# Interface edits in a minibinder against a bacterial P-II nitrogen regulator

The starting design is an 87-residue minibinder that lays four β-strands and their adjoining loops against a bacterial P-II family nitrogen regulator.

Target sequence: MREIKAFIRVNVVDRVIQALEAARITNITVIDVRAVWVGHERPPHEVHYSLELAERYMNVARLETLVSDEDAEGVIELIRKSAHTGRPGDGVVYAVPVEGVVHIRTGRRDREAVERRMTADRGPASGSVADRKASPGSATRDSMDS

Starting binder sequence: GKLREPREFTFKTIFEKDGKKYYLVVSLVDQGRTVWTIINYLEIINGELRYVSKTMKRRPAKPGVSDEALEKEAARIFEKALKEVLR

Binder loop residues L3, Q31 and R33 meet the target helix bearing D14, Q18 and E21. In the binder's sheet, W36 and I38 cover target V10, while S27 and N40 hydrogen-bond to target N59. The fourth strand faces the target's D32–R34 loop, and binder K12 and Y23 reach target E55 on another helix.

All structures are computer-generated, and effects on binding are predicted from those models rather than measured. Each variant is built on and compared with the incumbent, the best design up to that point. Edits always refer to binder positions.

## The sheet and its flanking loops

V25D+K54L is predicted to bind more weakly than the starting design. On the fourth strand, binder K54 hydrogen-bonds to the backbone of target V33 and M58. Leucine cannot make these bonds and retains only the contact with target R34. On the second strand, aspartate still touches target M58, as valine does, but puts a negative charge near target E55. Either the missing bonds or the repulsion could be responsible.

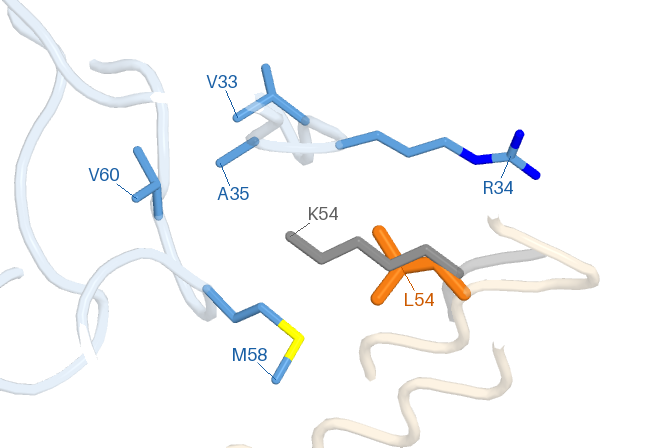
K54L beside target V33, R34 and M58, with the old side chain in gray, the new one in orange and target residues in blue. Only one of the repeated predictions is pictured each time, with dashes for its possible hydrogen bonds; some don't hold up in repeat predictions, and the text doesn't count them.

For Q31I+G32N, the prediction is also weaker binding. Isoleucine stays against target N11 and D14 but gives up glutamine's hydrogen bonds to the backbone of target V10, V13 and D14. Binder position 32 only grazes the helix with either residue. Next along the loop, R33 loses its salt bridge to target E21 and its packing against the helix, suggesting that the disturbance spreads beyond the edited positions.

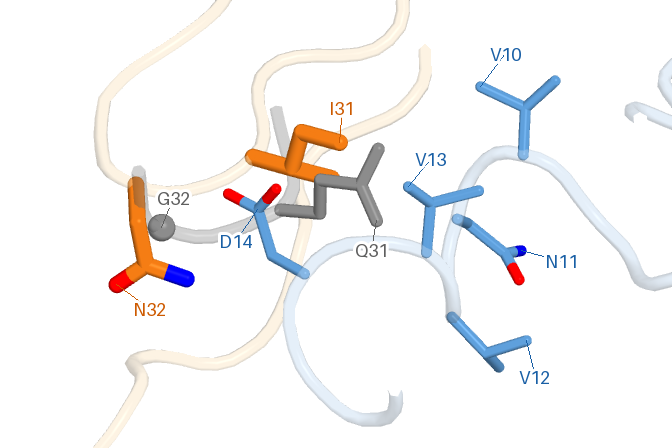
Q31I+G32N with target residues V10 through D14.

L3F+M56L is predicted to bind more weakly, leaving the starting design as the incumbent. Near the binder's N terminus, L3 rests across target D14, R15 and Q18. Phenylalanine keeps only the latter two, and binder G1 loses its backbone hydrogen bond to target Q18, so the rigid ring may fit this helix less well. On the fourth strand, leucine preserves methionine's contact with target D32.

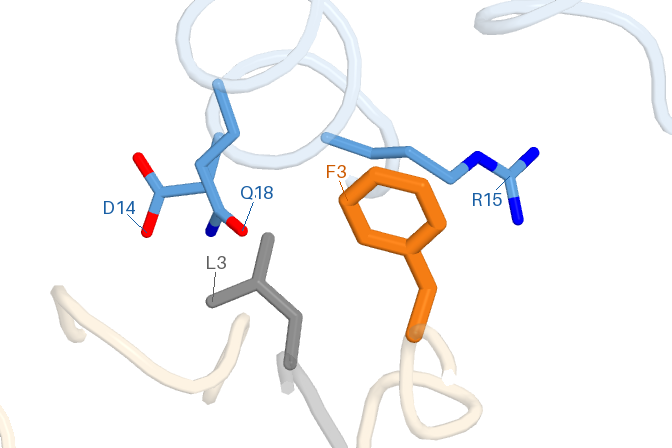
L3F with target D14, R15 and Q18.

L42F+M56E is predicted to bind more tightly and becomes the incumbent. Position 42, on the third strand, exchanges leucine's contact with target M58 for an aromatic contact with target W37. Binder G47 and L49 also engage target S50, although Y23 loses some packing. Glutamate at position 56 remains against target D32, bringing like charges together. The new contacts plausibly outweigh that repulsion, but the paired edits cannot be credited separately.

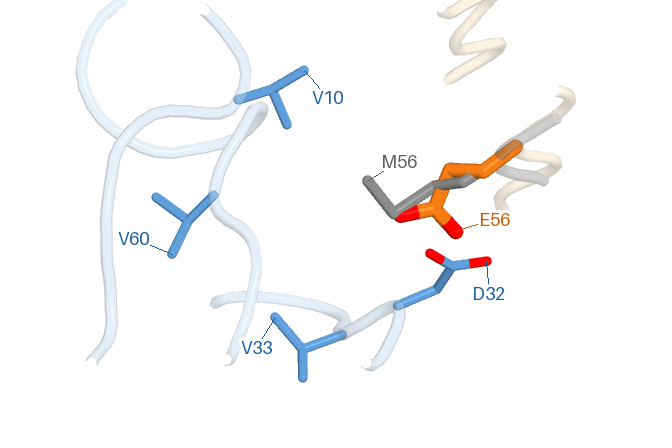
M56E with target D32, V33 and V60.

## The fourth strand and the contact with target E21

Relative to the new incumbent, R33K+K54R is predicted to bind more weakly. Both edits conserve charge but alter reach and hydrogen-bonding geometry. Lysine at loop position 33 keeps the backbone hydrogen bond to target D14, yet loses arginine's salt bridge to target E21 and its packing along the helix. Arginine at position 54 bonds to the backbone of target V33 but no longer to that of M58. Positive charge alone appears insufficient at one or both sites.

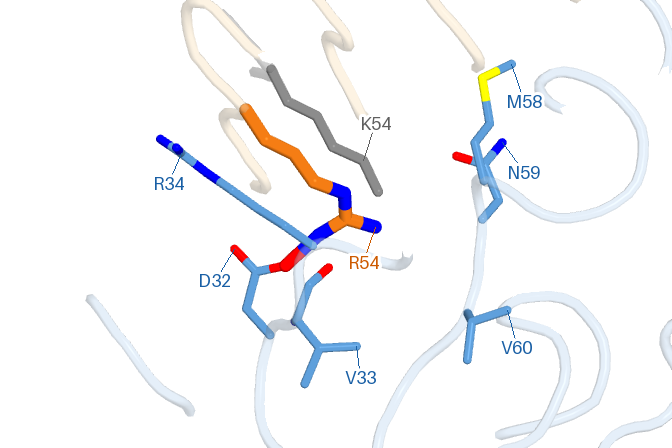
K54R with target V33, R34 and M58.

Weaker binding is likewise predicted for K54R+T55E. Here arginine retains lysine's bonds to the target backbone and adds a salt bridge to target D32. Binder R58, however, loses its own bridge to that aspartate and engages target V30, so the charge pair is effectively transferred. Position 55 makes no lasting contact as either threonine or glutamate. The contacts do not clearly explain the decline.

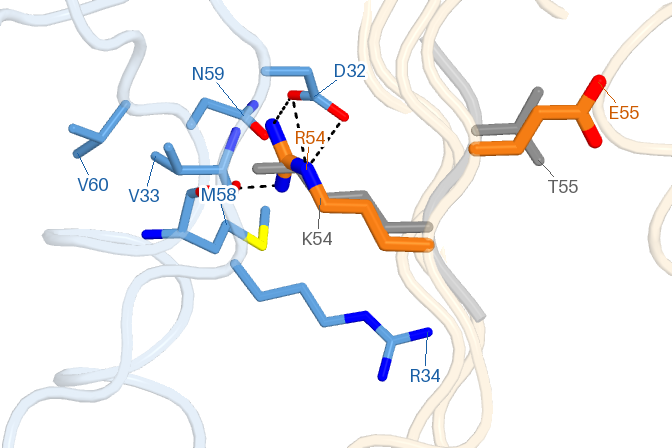
K54R+T55E with target D32, V33, R34 and M58.

## The connecting loops and aromatic side chains

Q31S+G47L is predicted to bind more tightly, and both edits are carried forward. At loop position 31, serine replaces glutamine's bonds to the target backbone with a hydrogen bond to target D14. At loop position 47, leucine keeps the backbone bond to target S50 and adds contacts with target P44, H45 and V47, which glycine has no side chain to reach. Covering this additional surface while keeping position 31 polar may explain the gain, even though binder W36 loses contact with target V30 and A61.

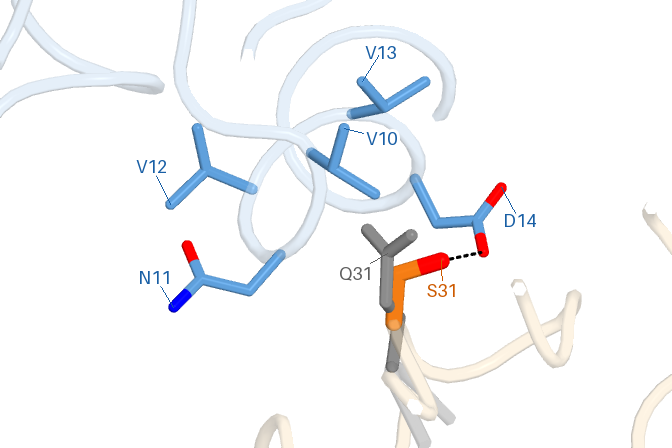
Q31S with target V10, N11, V13 and D14.

Y23F+W36Y is predicted to bind much more weakly than this incumbent. The variant cannot be placed reliably on the target, so only the old contacts offer clues. On the second strand, Y23 hydrogen-bonds to target E55 through the hydroxyl that phenylalanine lacks. On the third, W36 covers target V10 and V13 with a broader ring system than tyrosine provides. Either loss could matter.

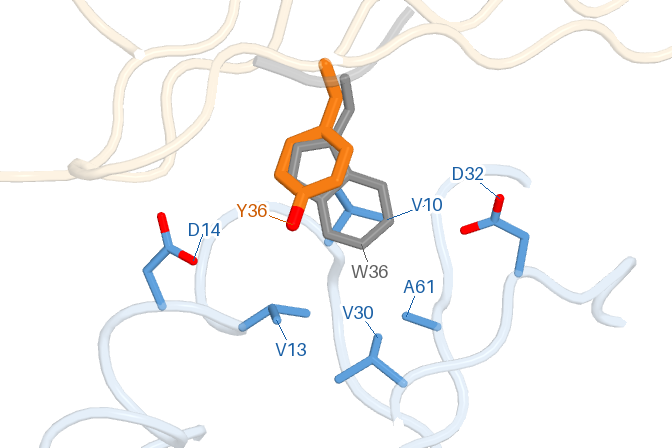
W36Y with target V10, V13, V30 and A61.

With L3T+Y51V, predicted binding is again far weaker, and the bound arrangement is uncertain. In the incumbent, L3 spans target D14, R15 and Q18, while Y51 on the fourth strand lies against target R34 and W37. Both replacements are shorter and β-branched, and may fail to reach those surfaces.

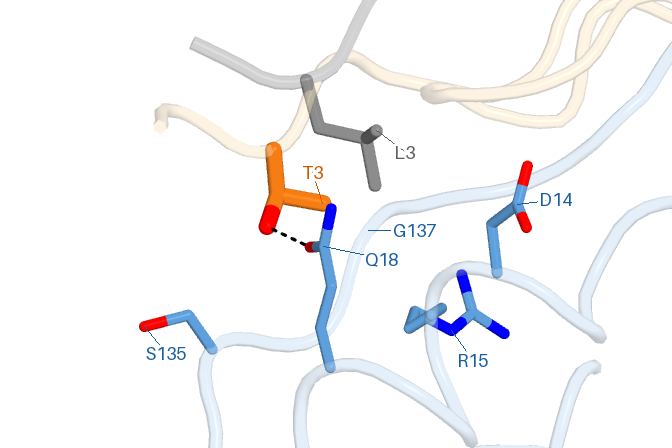
L3T with target D14, R15 and Q18.

Y51L+K54Q, which alters two fourth-strand positions, is predicted to bind much more weakly. Leucine merely brushes target R34 and V36 and loses tyrosine's contact with target W37. Glutamine removes lysine's charge and bonds to the backbone of target M58 but not V33. The result is consistent with a preference for a flat ring beside the target's arginine and tryptophan, for an ammonium group near its backbone carbonyls, or for both.

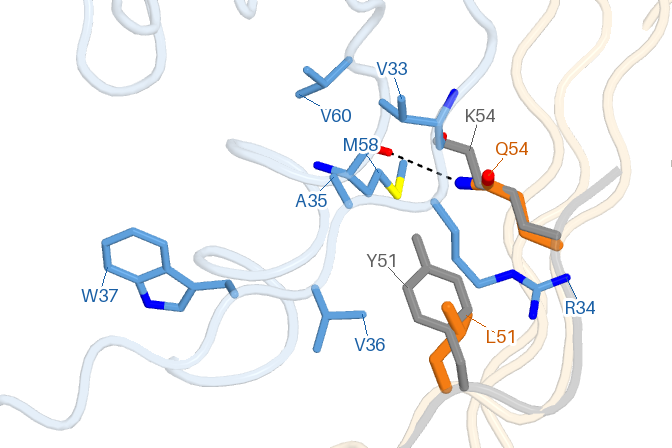
Y51L+K54Q with target V33, R34, W37 and M58.

## Polar contacts around target D14, D32 and N59

S31A+R58L is predicted to bind more weakly. Alanine stays against target N11 and D14 but has no hydroxyl to bond with the aspartate. On the fourth strand, R58 forms a salt bridge with target D32 and a hydrogen bond to the backbone of target V30, whereas leucine finds no consistent partner. Packing regained by binder R33 and W36 apparently does not offset these polar losses.

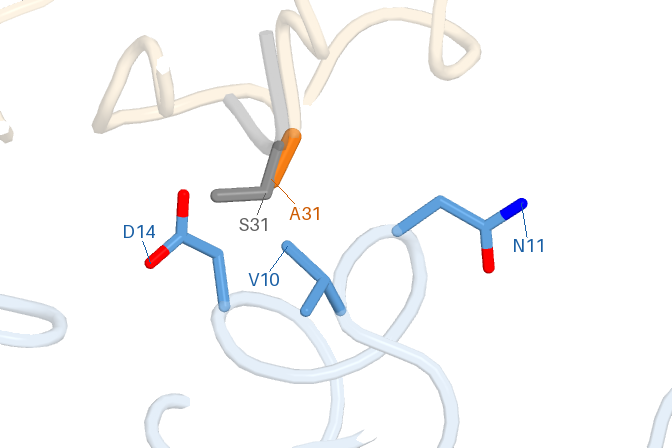
S31A with target V10, N11 and D14.

The prediction for S27A+E56R is much weaker binding. On the second strand, alanine removes serine's hydrogen bond to target N59. Arginine at position 56 looks locally favorable, replacing repulsion from target D32 with a salt bridge and bonding to the backbone of target V60. However, binder F42 and Y51 both lose target W37, and R58 loses its bond to the target backbone. These wider losses may outweigh the improved charge pairing.

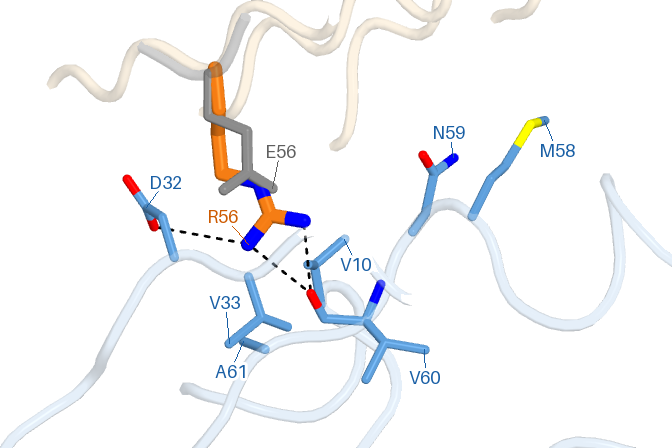
E56R with target D32, N59 and V60.

S27I+R33Q is also predicted to bind far more weakly, and yields no dependable model of the complex. Isoleucine adds nonpolar bulk where serine bonds to target N59, while neutral glutamine cannot reproduce arginine's salt bridge with target E21. Both variants that remove the S27 hydroxyl fare poorly, suggesting that it is useful, although neither isolates its effect.

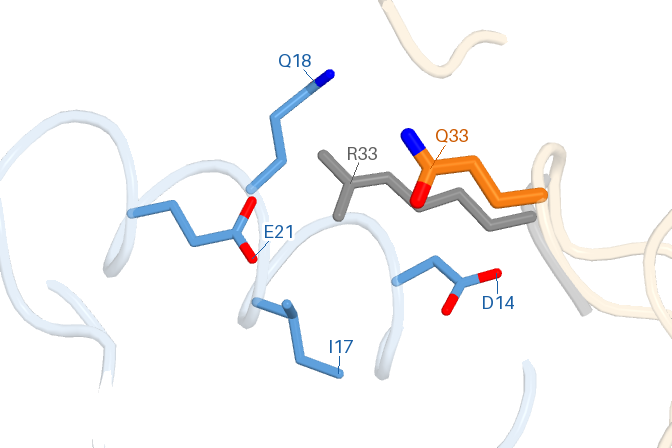
R33Q with target D14, Q18 and E21.

## Contacts with the target helices

L3F+S31P is predicted to bind much more weakly than the incumbent. Phenylalanine again misses target D14, and proline, though still touching that residue, cannot donate serine's hydrogen bond. Proline also restricts the loop backbone, which might contribute to changes farther away: binder W36, F42 and I44 lose target V13, W37 and V47, respectively. New hydrogen bonds from binder E8 and G32 do not appear to compensate.

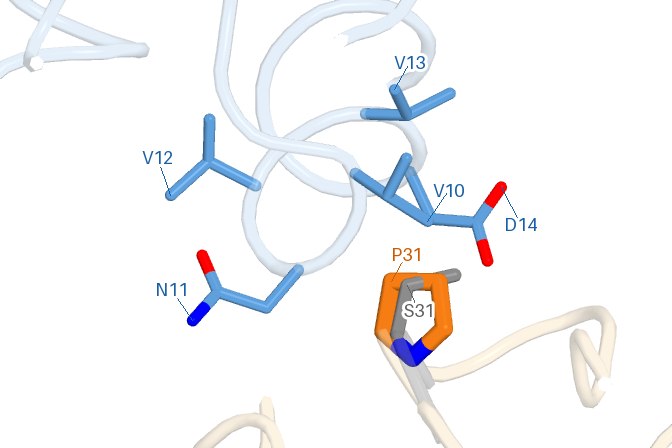
S31P with target N11, V13 and D14.

For L3F+K12M, predicted binding is far weaker, with a placement too uncertain to assign new contacts. On the first strand, K12 forms a salt bridge with target E55, and methionine offers a similarly flexible chain without the charge. Losing that pair is a plausible cause, but L3F also appears in other unfavorable variants and may contribute.

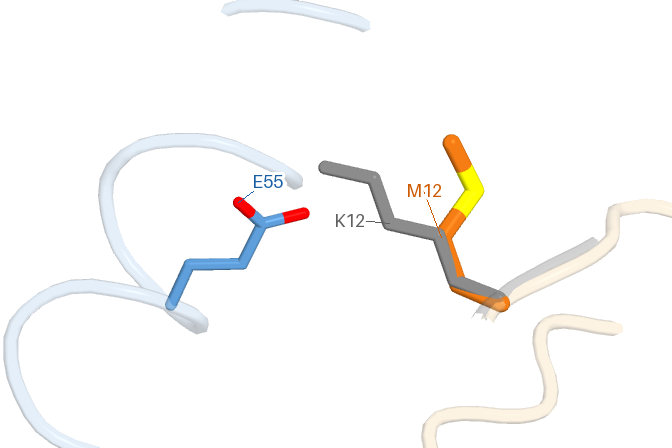
K12M beside target E55, with the variant superimposed on the incumbent's pose.

K12M+K54R is predicted to bind much more weakly as well, and its position on the target is unresolved. It removes the same charge partner for target E55 and puts a bulkier guanidinium group where lysine bonds to the backbone of target V33 and M58. The large decline in both K12M variants points to a role for K12, without separating it from the accompanying edits.

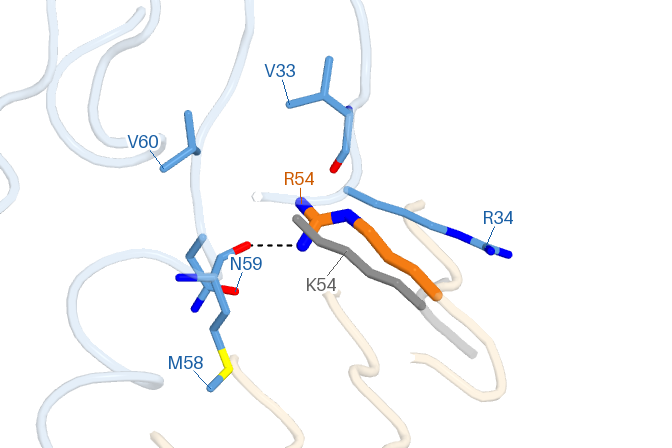
K54R with target V33, R34, M58 and N59.

## The interface as a whole

The best design overall carries Q31S+L42F+G47L+M56E and is predicted to bind much more tightly than the starting design, with a confidently modelled interface.

Final binder sequence: GKLREPREFTFKTIFEKDGKKYYLVVSLVDSGRTVWTIINYFEIINLELRYVSKTEKRRPAKPGVSDEALEKEAARIFEKALKEVLR

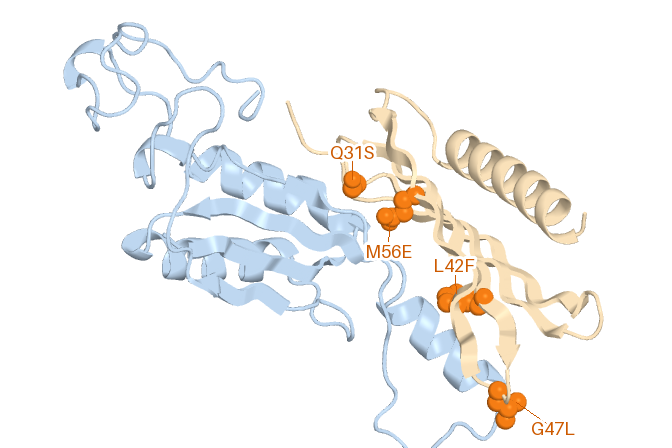
The final complex, with the target in pale blue, the binder in pale orange and side chains that differ from the start as orange spheres.

Because every variant pairs two edits, preferences at single positions remain inferences. Along the target's V10–E21 helix, the predictions favor leucine at binder position 3, a hydrogen-bond donor such as serine at 31, arginine at 33 and tryptophan at 36. They also favor aromatic rings at binder positions 42 and 51 against target W37, and a hydrophobic side chain at 47 to reach target P44, H45 and V47. The preferred polar contacts join binder K12 and Y23 to target E55, S27 to target N59, K54 to the backbone of target V33 and M58, and R58 to target D32.

The predictions disfavor replacing these polar groups with nonpolar ones, shrinking the aromatic side chains, or treating lysine and arginine as interchangeable. They also caution against pursuing a new salt bridge at the expense of existing contacts: the favored design tolerates glutamate at binder position 56 beside target D32 while keeping the surrounding packing and hydrogen bonds.